Researcher: A tryptophan stands out from the strands that form this site on a secreted protein from Actinomycetes.

The target sequence is: MRIARALLAIGTAAVVTAGTASTAHAQAAGNPETPYVAQYGNSYVKGNLIWYNQSVQVGGQLRAASGCRDVVYTAYVNDTIKDRQVRSTCNGTVGHGFTLSAPVPGGATSVFVDLYENGTLRAWSICHRTGCSS

The starting nanobody, numbered sequentially along its chain, is: QVQLVESGGGSVQAGGSLRLSCAASGVTDSIHRMGWFRQAPGKQREFVAAILVRGGSTYYADSVKGRFTITRDNAKNTMYLQMDSLKPEDTAVYYCNALSVGSSLLEILYWGQGTQVTVSS

A model of the two together, with the target as the first chain:
Amino acid sequence: MRIARALLAIGTAAVVTAGTASTAHAQAAGNPETPYVAQYGNSYVKGNLIWYNQSVQVGGQLRAASGCRDVVYTAYVNDTIKDRQVRSTCNGTVGHGFTLSAPVPGGATSVFVDLYENGTLRAWSICHRTGCSS
Amino acid sequence: QVQLVESGGGSVQAGGSLRLSCAASGVTDSIHRMGWFRQAPGKQREFVAAILVRGGSTYYADSVKGRFTITRDNAKNTMYLQMDSLKPEDTAVYYCNALSVGSSLLEILYWGQGTQVTVSS
């Protein structure tokens, strides 16, 4: 069976409403997992990040309620960019999964998730191993 | 290309106020977001507040919501952080940040040198 690596953690969080903190403990026993969302009206990007020693596994869903949207994922070690990926969709919802590389001891310290409409930044999520802020 | 200079840091007692400033200079017309991060000794740098250059929408970390206010003077390319009701846990170096966005959504983050904020009980 193919492993839907990025989407599994998001599904768990969505199913277990009151038990999300308990699910977070299971994630803390393994690699940290942090949910993220950047919302702009009925458009959004959301998903989960899994933090490995020298990489971040990204699972996400990008919805363009109308027109097109782009999301830019950027992994940093402190102030230094280590990896960057862009996903795009128009008039619909598309899932994606991929790895951001940060090949240094300790790995990425942050991931910025930036949602664009026609080149204009509309929303974001700024993520660390401990959680995300929007 | 873009230079950020913070000012306004210092020492205050708990319950006091400070106002930080961040002046942006250089090639500033591609800046889409400005914001503040902070780092306490032995901790990760954490998000504090941000403002979108277009539209002026503001965003705050939960730990500062209701106590801190971010504003921007478009004419001066200067951003401010009004910090009220300060607590000892707000003690940190505060860094100004700007997100520049170029063609093909090429993102460059710029950082200031940091300004120390110390809140004593």

How do they meet?

Modeller: Every structure and outcome here is a prediction, with no measured affinity behind it. That tryptophan, target Trp124, meets binder Arg33 in CDR1 and Ala50, Leu52 and Tyr59 in CDR2. Arg33 also forms a salt bridge with target Asp114. CDR3 covers target Val72, Tyr76 and Tyr116, while framework Arg45 pairs with target Asp79. Each round modifies the best design so far, the template.

Researcher: What do E107V and L109V do in CDR3?

Modeller: They rank far worse. Binder Glu107 hydrogen-bonds to target Thr74 and Tyr116, and Leu109 rests on target Tyr76 and Phe112. Valine cannot make those side-chain bonds and has less reach, which may matter, but the variant has no reliable placement.

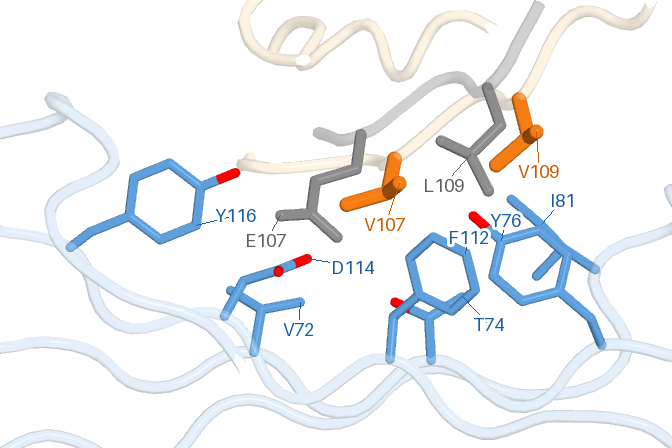
E107V and L109V near target Thr74, Tyr76, Phe112 and Tyr116, with old side chains gray, new ones orange and target residues blue. Throughout, dashed lines are the polar contacts of just the one model drawn; the text counts only contacts that most of the models share.

Researcher: And L99M with S104D, also in CDR3?

Modeller: The pair ranks better and becomes the template. Met99, like leucine, only grazes target Asp114, Tyr116 and Leu121, and Asp104 keeps a backbone hydrogen bond to target Arg84. Negative charge may suit that arginine, but the contacts offer no clear explanation.

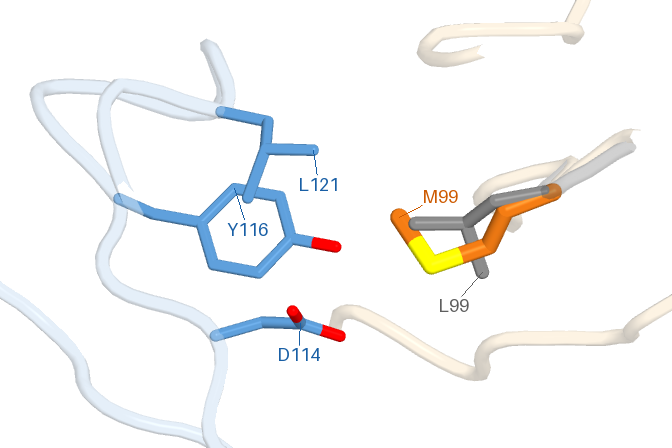
L99M beside target Asp114, Tyr116 and Leu121.

Researcher: What about L52I, Y59A, L105V and E107Y?

Modeller: They come out far behind in the prediction, without a dependable pose. Binder Leu105 normally lies against target Asp70, Val72 and Tyr116. Shortening it, while removing the Tyr59 ring from target Trp124, plausibly thins the packing under both CDR2 and CDR3.

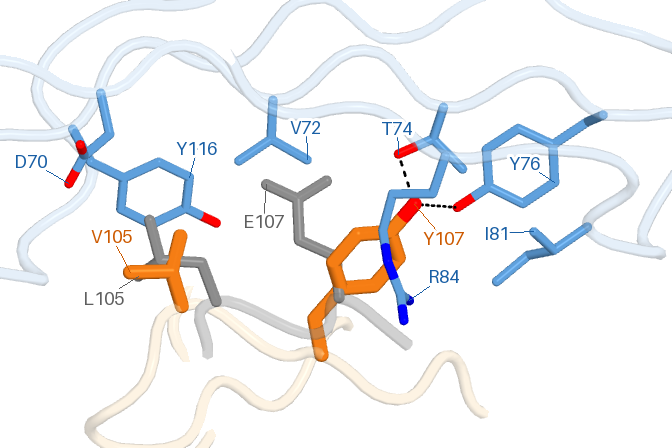
E107Y and L105V near target Asp70, Val72, Arg84 and Tyr116.

Researcher: How do H32W, Y59K, L106F and E107A fare?

Modeller: This set is predicted to bind far more tightly and becomes the template. In a shifted pose, Trp32 in CDR1 settles against target Thr120 and Leu121, a region histidine only skimmed. Lys59 still lies along target Trp124, reaches Ser133 and Ser134, and hydrogen-bonds to the backbones of target Val37 and Trp124. Phe106 remains peripheral. Ala107 gives up glutamate's contacts but removes a negative charge near target Asp114, possibly relieving repulsion. No single change can take the credit.

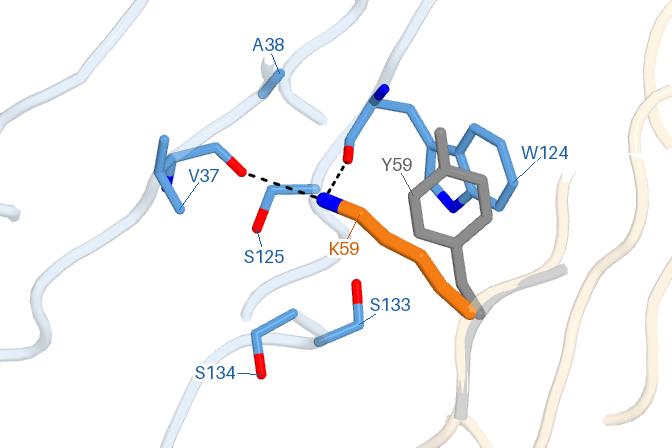
Y59K near target Val37, Trp124, Ser133 and Ser134, with the old binder laid onto the new pose.

Researcher: What follows from W32F, R33K and L52F?

Modeller: A far worse ranking, with no trustworthy placement. Lysine keeps the charge but lacks the flat guanidinium that probably suits target Asp114 and Trp124. Phe32 offers less surface than tryptophan, and Phe52 may crowd leucine's place among target Leu121, Arg122 and Trp124.

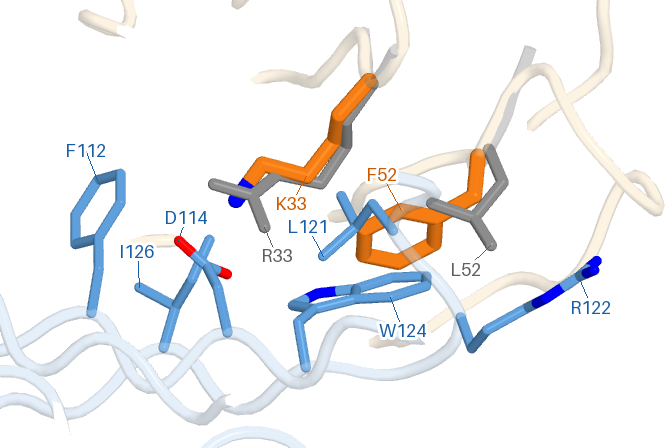
L52F and R33K laid onto the earlier pose, near target Asp114, Leu121 and Trp124.

Researcher: And A50V, T58W, D104H and L109P?

Modeller: They are computed to be strongly unfavorable, and the nanobody docks differently. Binder position 50 leaves target Trp124 for Cys90, and position 109 leaves target Tyr76 and Phe112 for Asn118 and Gly119. Trp58 and His104 find no steady partner. Proline may distort CDR3.

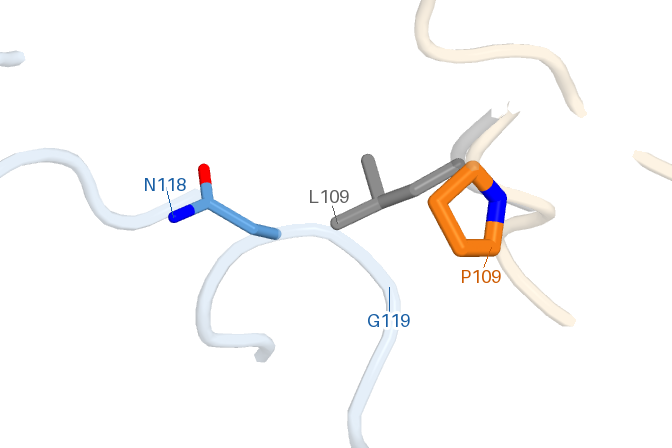
L109P near target Asn118 and Gly119, with the old binder laid onto the new pose.

Researcher: What happens with F106L and L109I?

Modeller: The variant ranks far worse. Binder residue 106 still brushes target Arg84, and Ile109 still meets target Tyr76 and Phe112, so local contacts don't explain it. The pose shifts, however, separating Leu52 from target Arg122 and Leu105 from target Val72.

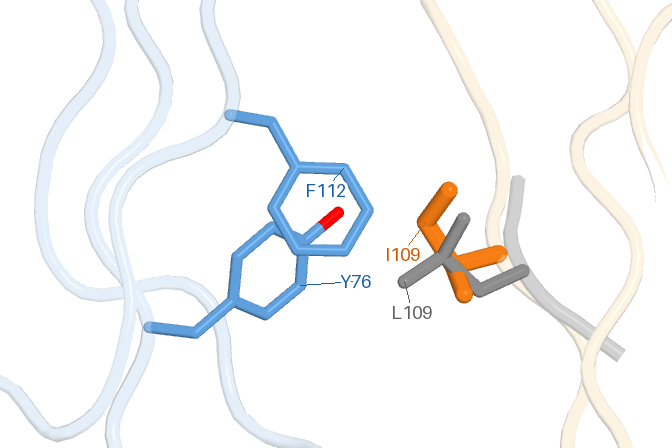
L109I beside target Tyr76 and Phe112.

Researcher: How about R33V, A50W and L109V?

Modeller: They are predicted to bind far more weakly, and the pose is uncertain. Val33 cannot form the salt bridge with target Asp114, and tryptophan may not fit where Ala50 sits against target Trp124.

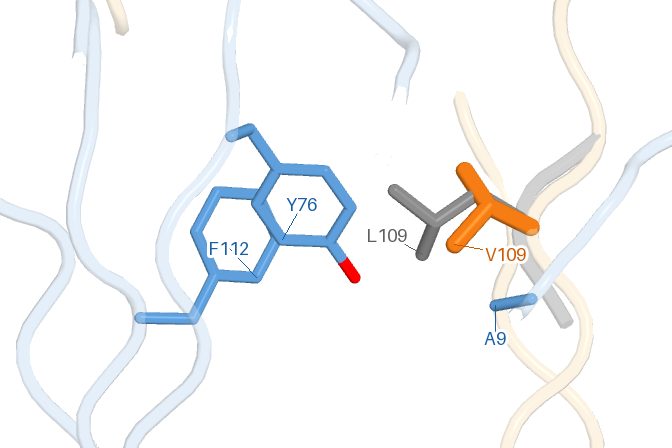
L109V laid onto the earlier pose, near target Tyr76 and Phe112.

Researcher: What of S57N, K59G, I108L and L109K?

Modeller: That combination falls far behind in the prediction, with no settled pose. Binder Ser57 and Ile108 have little contact to lose. Likelier costs are removing the Lys59 side chain, with its bonds to the target backbone, and placing charge where Leu109 meets aromatic rings.

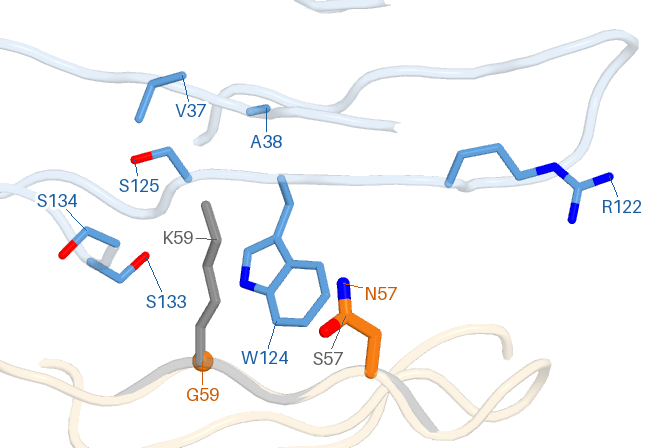
K59G and S57N laid onto the earlier pose, near target Val37, Trp124 and Ser133.

Researcher: And R33L, I51W, K59W and S103F?

Modeller: They rank far worse and cannot be placed reliably. Binder Ile51 and Ser103 hardly reach the target, whereas Arg33 and Lys59 supply a salt bridge and hydrogen bonds. Hydrophobic bulk seems a poor substitute for those.

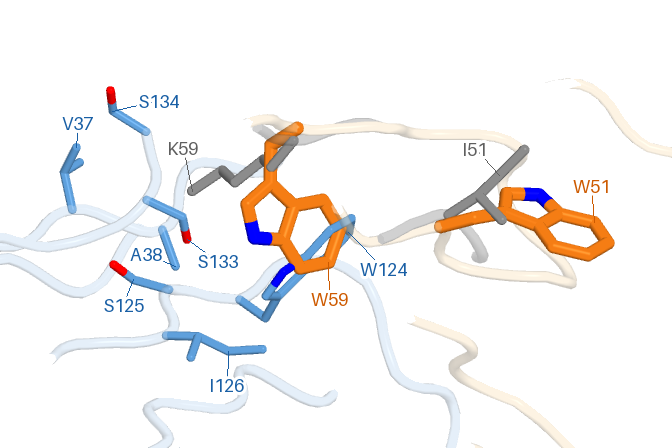
K59W and I51W laid onto the earlier pose, near target Val37, Trp124 and Ile126.

Researcher: Where do L52W, K59Y and L105Y land?

Modeller: Far behind in the prediction, with the pose unresolved. Both binder leucines already fit against several target residues, so larger rings may crowd them. Tyrosine may also fail to reproduce lysine's hydrogen bonds.

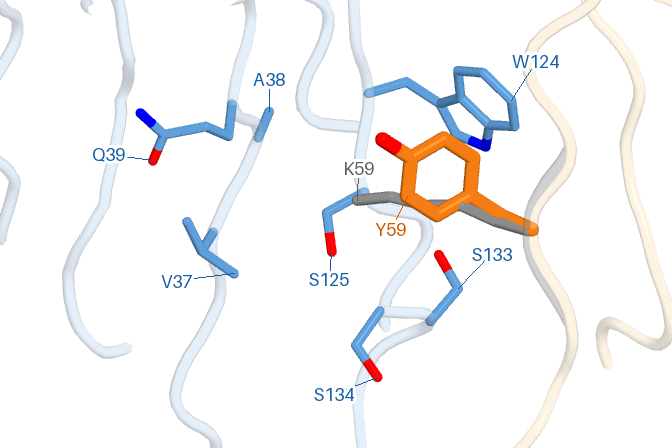
K59Y laid onto the earlier pose, near target Val37, Trp124 and Ser134.

Researcher: What do L52M, T58P, V101L and A107V give?

Modeller: They are computed to be highly unfavorable. As the pose shifts, binder position 52 leaves the target's Trp124 patch for Ser88, and Pro58 has no steady contact. Position 101 moves from target Tyr116 to Arg84 and Val86. Val107 picks up Tyr116, apparently without compensating.

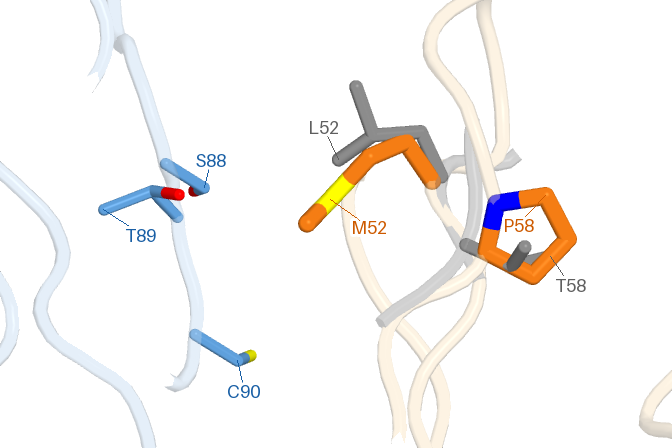
L52M and T58P with target Ser88, Thr89 and Cys90, the old binder laid onto the new pose.

Researcher: And K59Y with A107E?

Modeller: Restoring these starting residues ranks far worse and leaves no credible pose. Lysine's hydrogen bonds go, and an acid returns to a position once close to target Asp114. This suggests that Lys59, Ala107 or both contribute to the earlier gain.

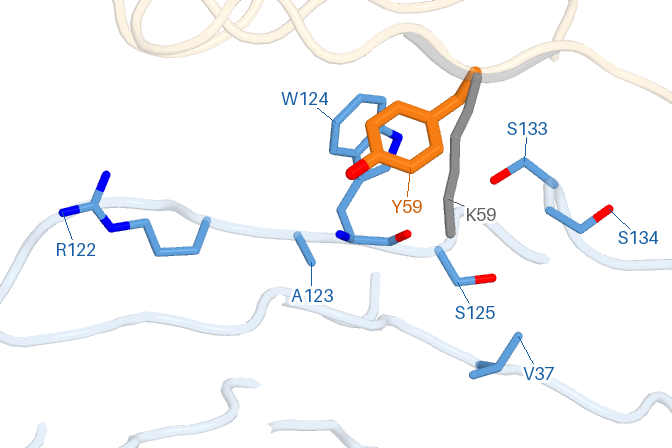
K59Y laid onto the earlier pose, near target Val37, Arg122 and Trp124.

Researcher: How do W32E, D104G and F106D compare?

Modeller: They come out ahead in the prediction and form the new template. Glu32 keeps contact with target Leu121 and adds a hydrogen bond to its backbone, which may help. Gly104 loses a glancing contact with target Arg84, while Asp106 retains one. The pose shifts, bringing binder Arg33 against target Phe112 and Leu121.

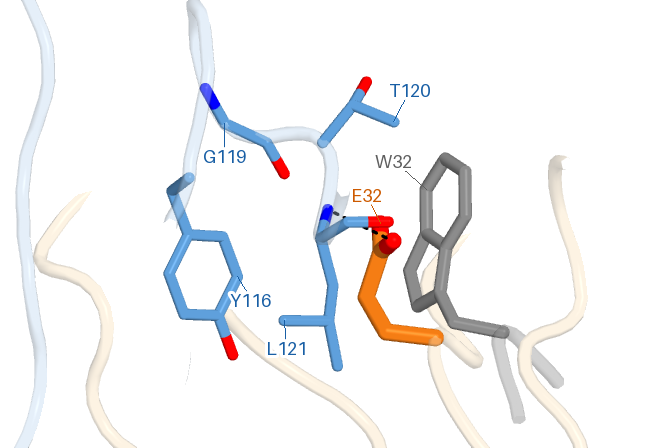
W32E near target Tyr116, Gly119, Thr120 and Leu121.

Researcher: What about L105I and D106N?

Modeller: Much weaker binding is predicted. Leu105 spans target Asp70, Val72, Val86 and Tyr116, but isoleucine keeps only Val86 and the backbone bond to target Arg84. Branching nearer the backbone may fit poorly here. Asn106 still grazes Arg84, though its lost charge could also matter.

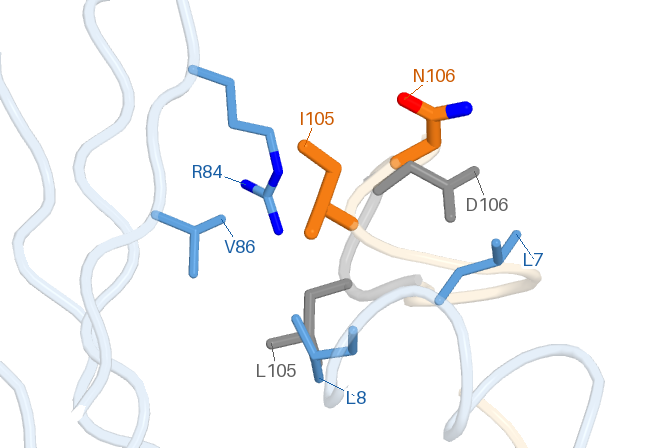
L105I and D106N near target Arg84 and Val86, with the old binder laid onto the new pose.

Researcher: And L52R, S57D and T58Y in CDR2?

Modeller: They rank far worse. Arg52 keeps leucine's contacts and bonds to the backbone of target Leu121, but sits near target Arg122, where repulsion is plausible. Asp57 loses serine's hydrogen bond to target Trp124, and Tyr58 stays marginal. In the shifted pose, binder Glu32 also loses its bond to Leu121.

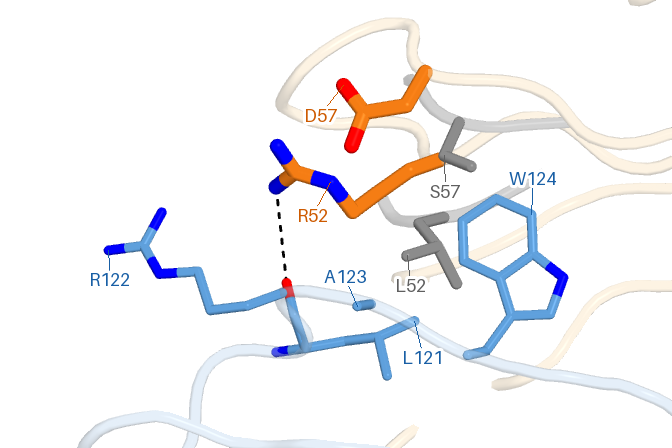
L52R and S57D beside target Leu121, Arg122 and Trp124.

Researcher: Which design is best overall?

Modeller: The template from round fourteen, which ranks far better than the start and has a confidently predicted interface. It carries H32E, Y59K, L99M, S104G, L106D and E107A.

Its sequence is: QVQLVESGGGSVQAGGSLRLSCAASGVTDSIERMGWFRQAPGKQREFVAAILVRGGSTKYADSVKGRFTITRDNAKNTMYLQMDSLKPEDTAVYYCNAMSVGSGLDAILYWGQGTQVTVSS

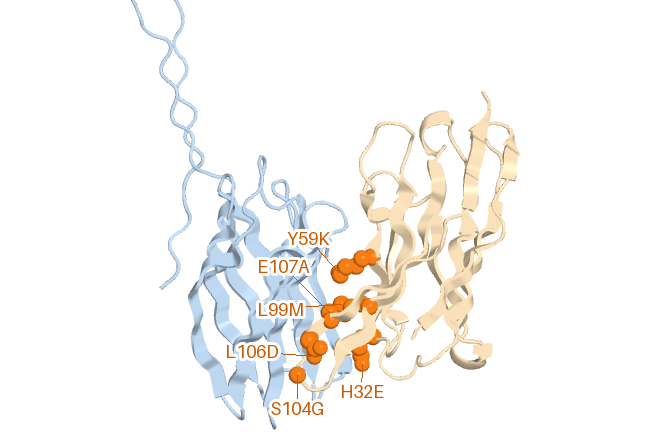
The final complex, with the target pale blue, the binder pale orange and side chains that differ from the start as orange spheres.

Researcher: What does this target want from a binder?

Modeller: The changes come in groups, so individual preferences are inferences. Around target Trp124, the predictions favor a small Ala50, an aliphatic Leu52, and hydrogen bonding from Ser57 and Lys59. They favor binder Arg33 and Arg45 opposite target Asp114 and Asp79. In CDR3, they favor Leu105 across target Val72 and Tyr116, a small neutral residue at 107, and Leu109, which finally rests on target Ile81.

Binder positions 32, 104 and 106 accept more varied chemistry. The predictions argue against replacing Arg33 or Lys59, returning an acid to 107, or exchanging the leucines at 52, 105 and 109, even for isoleucine.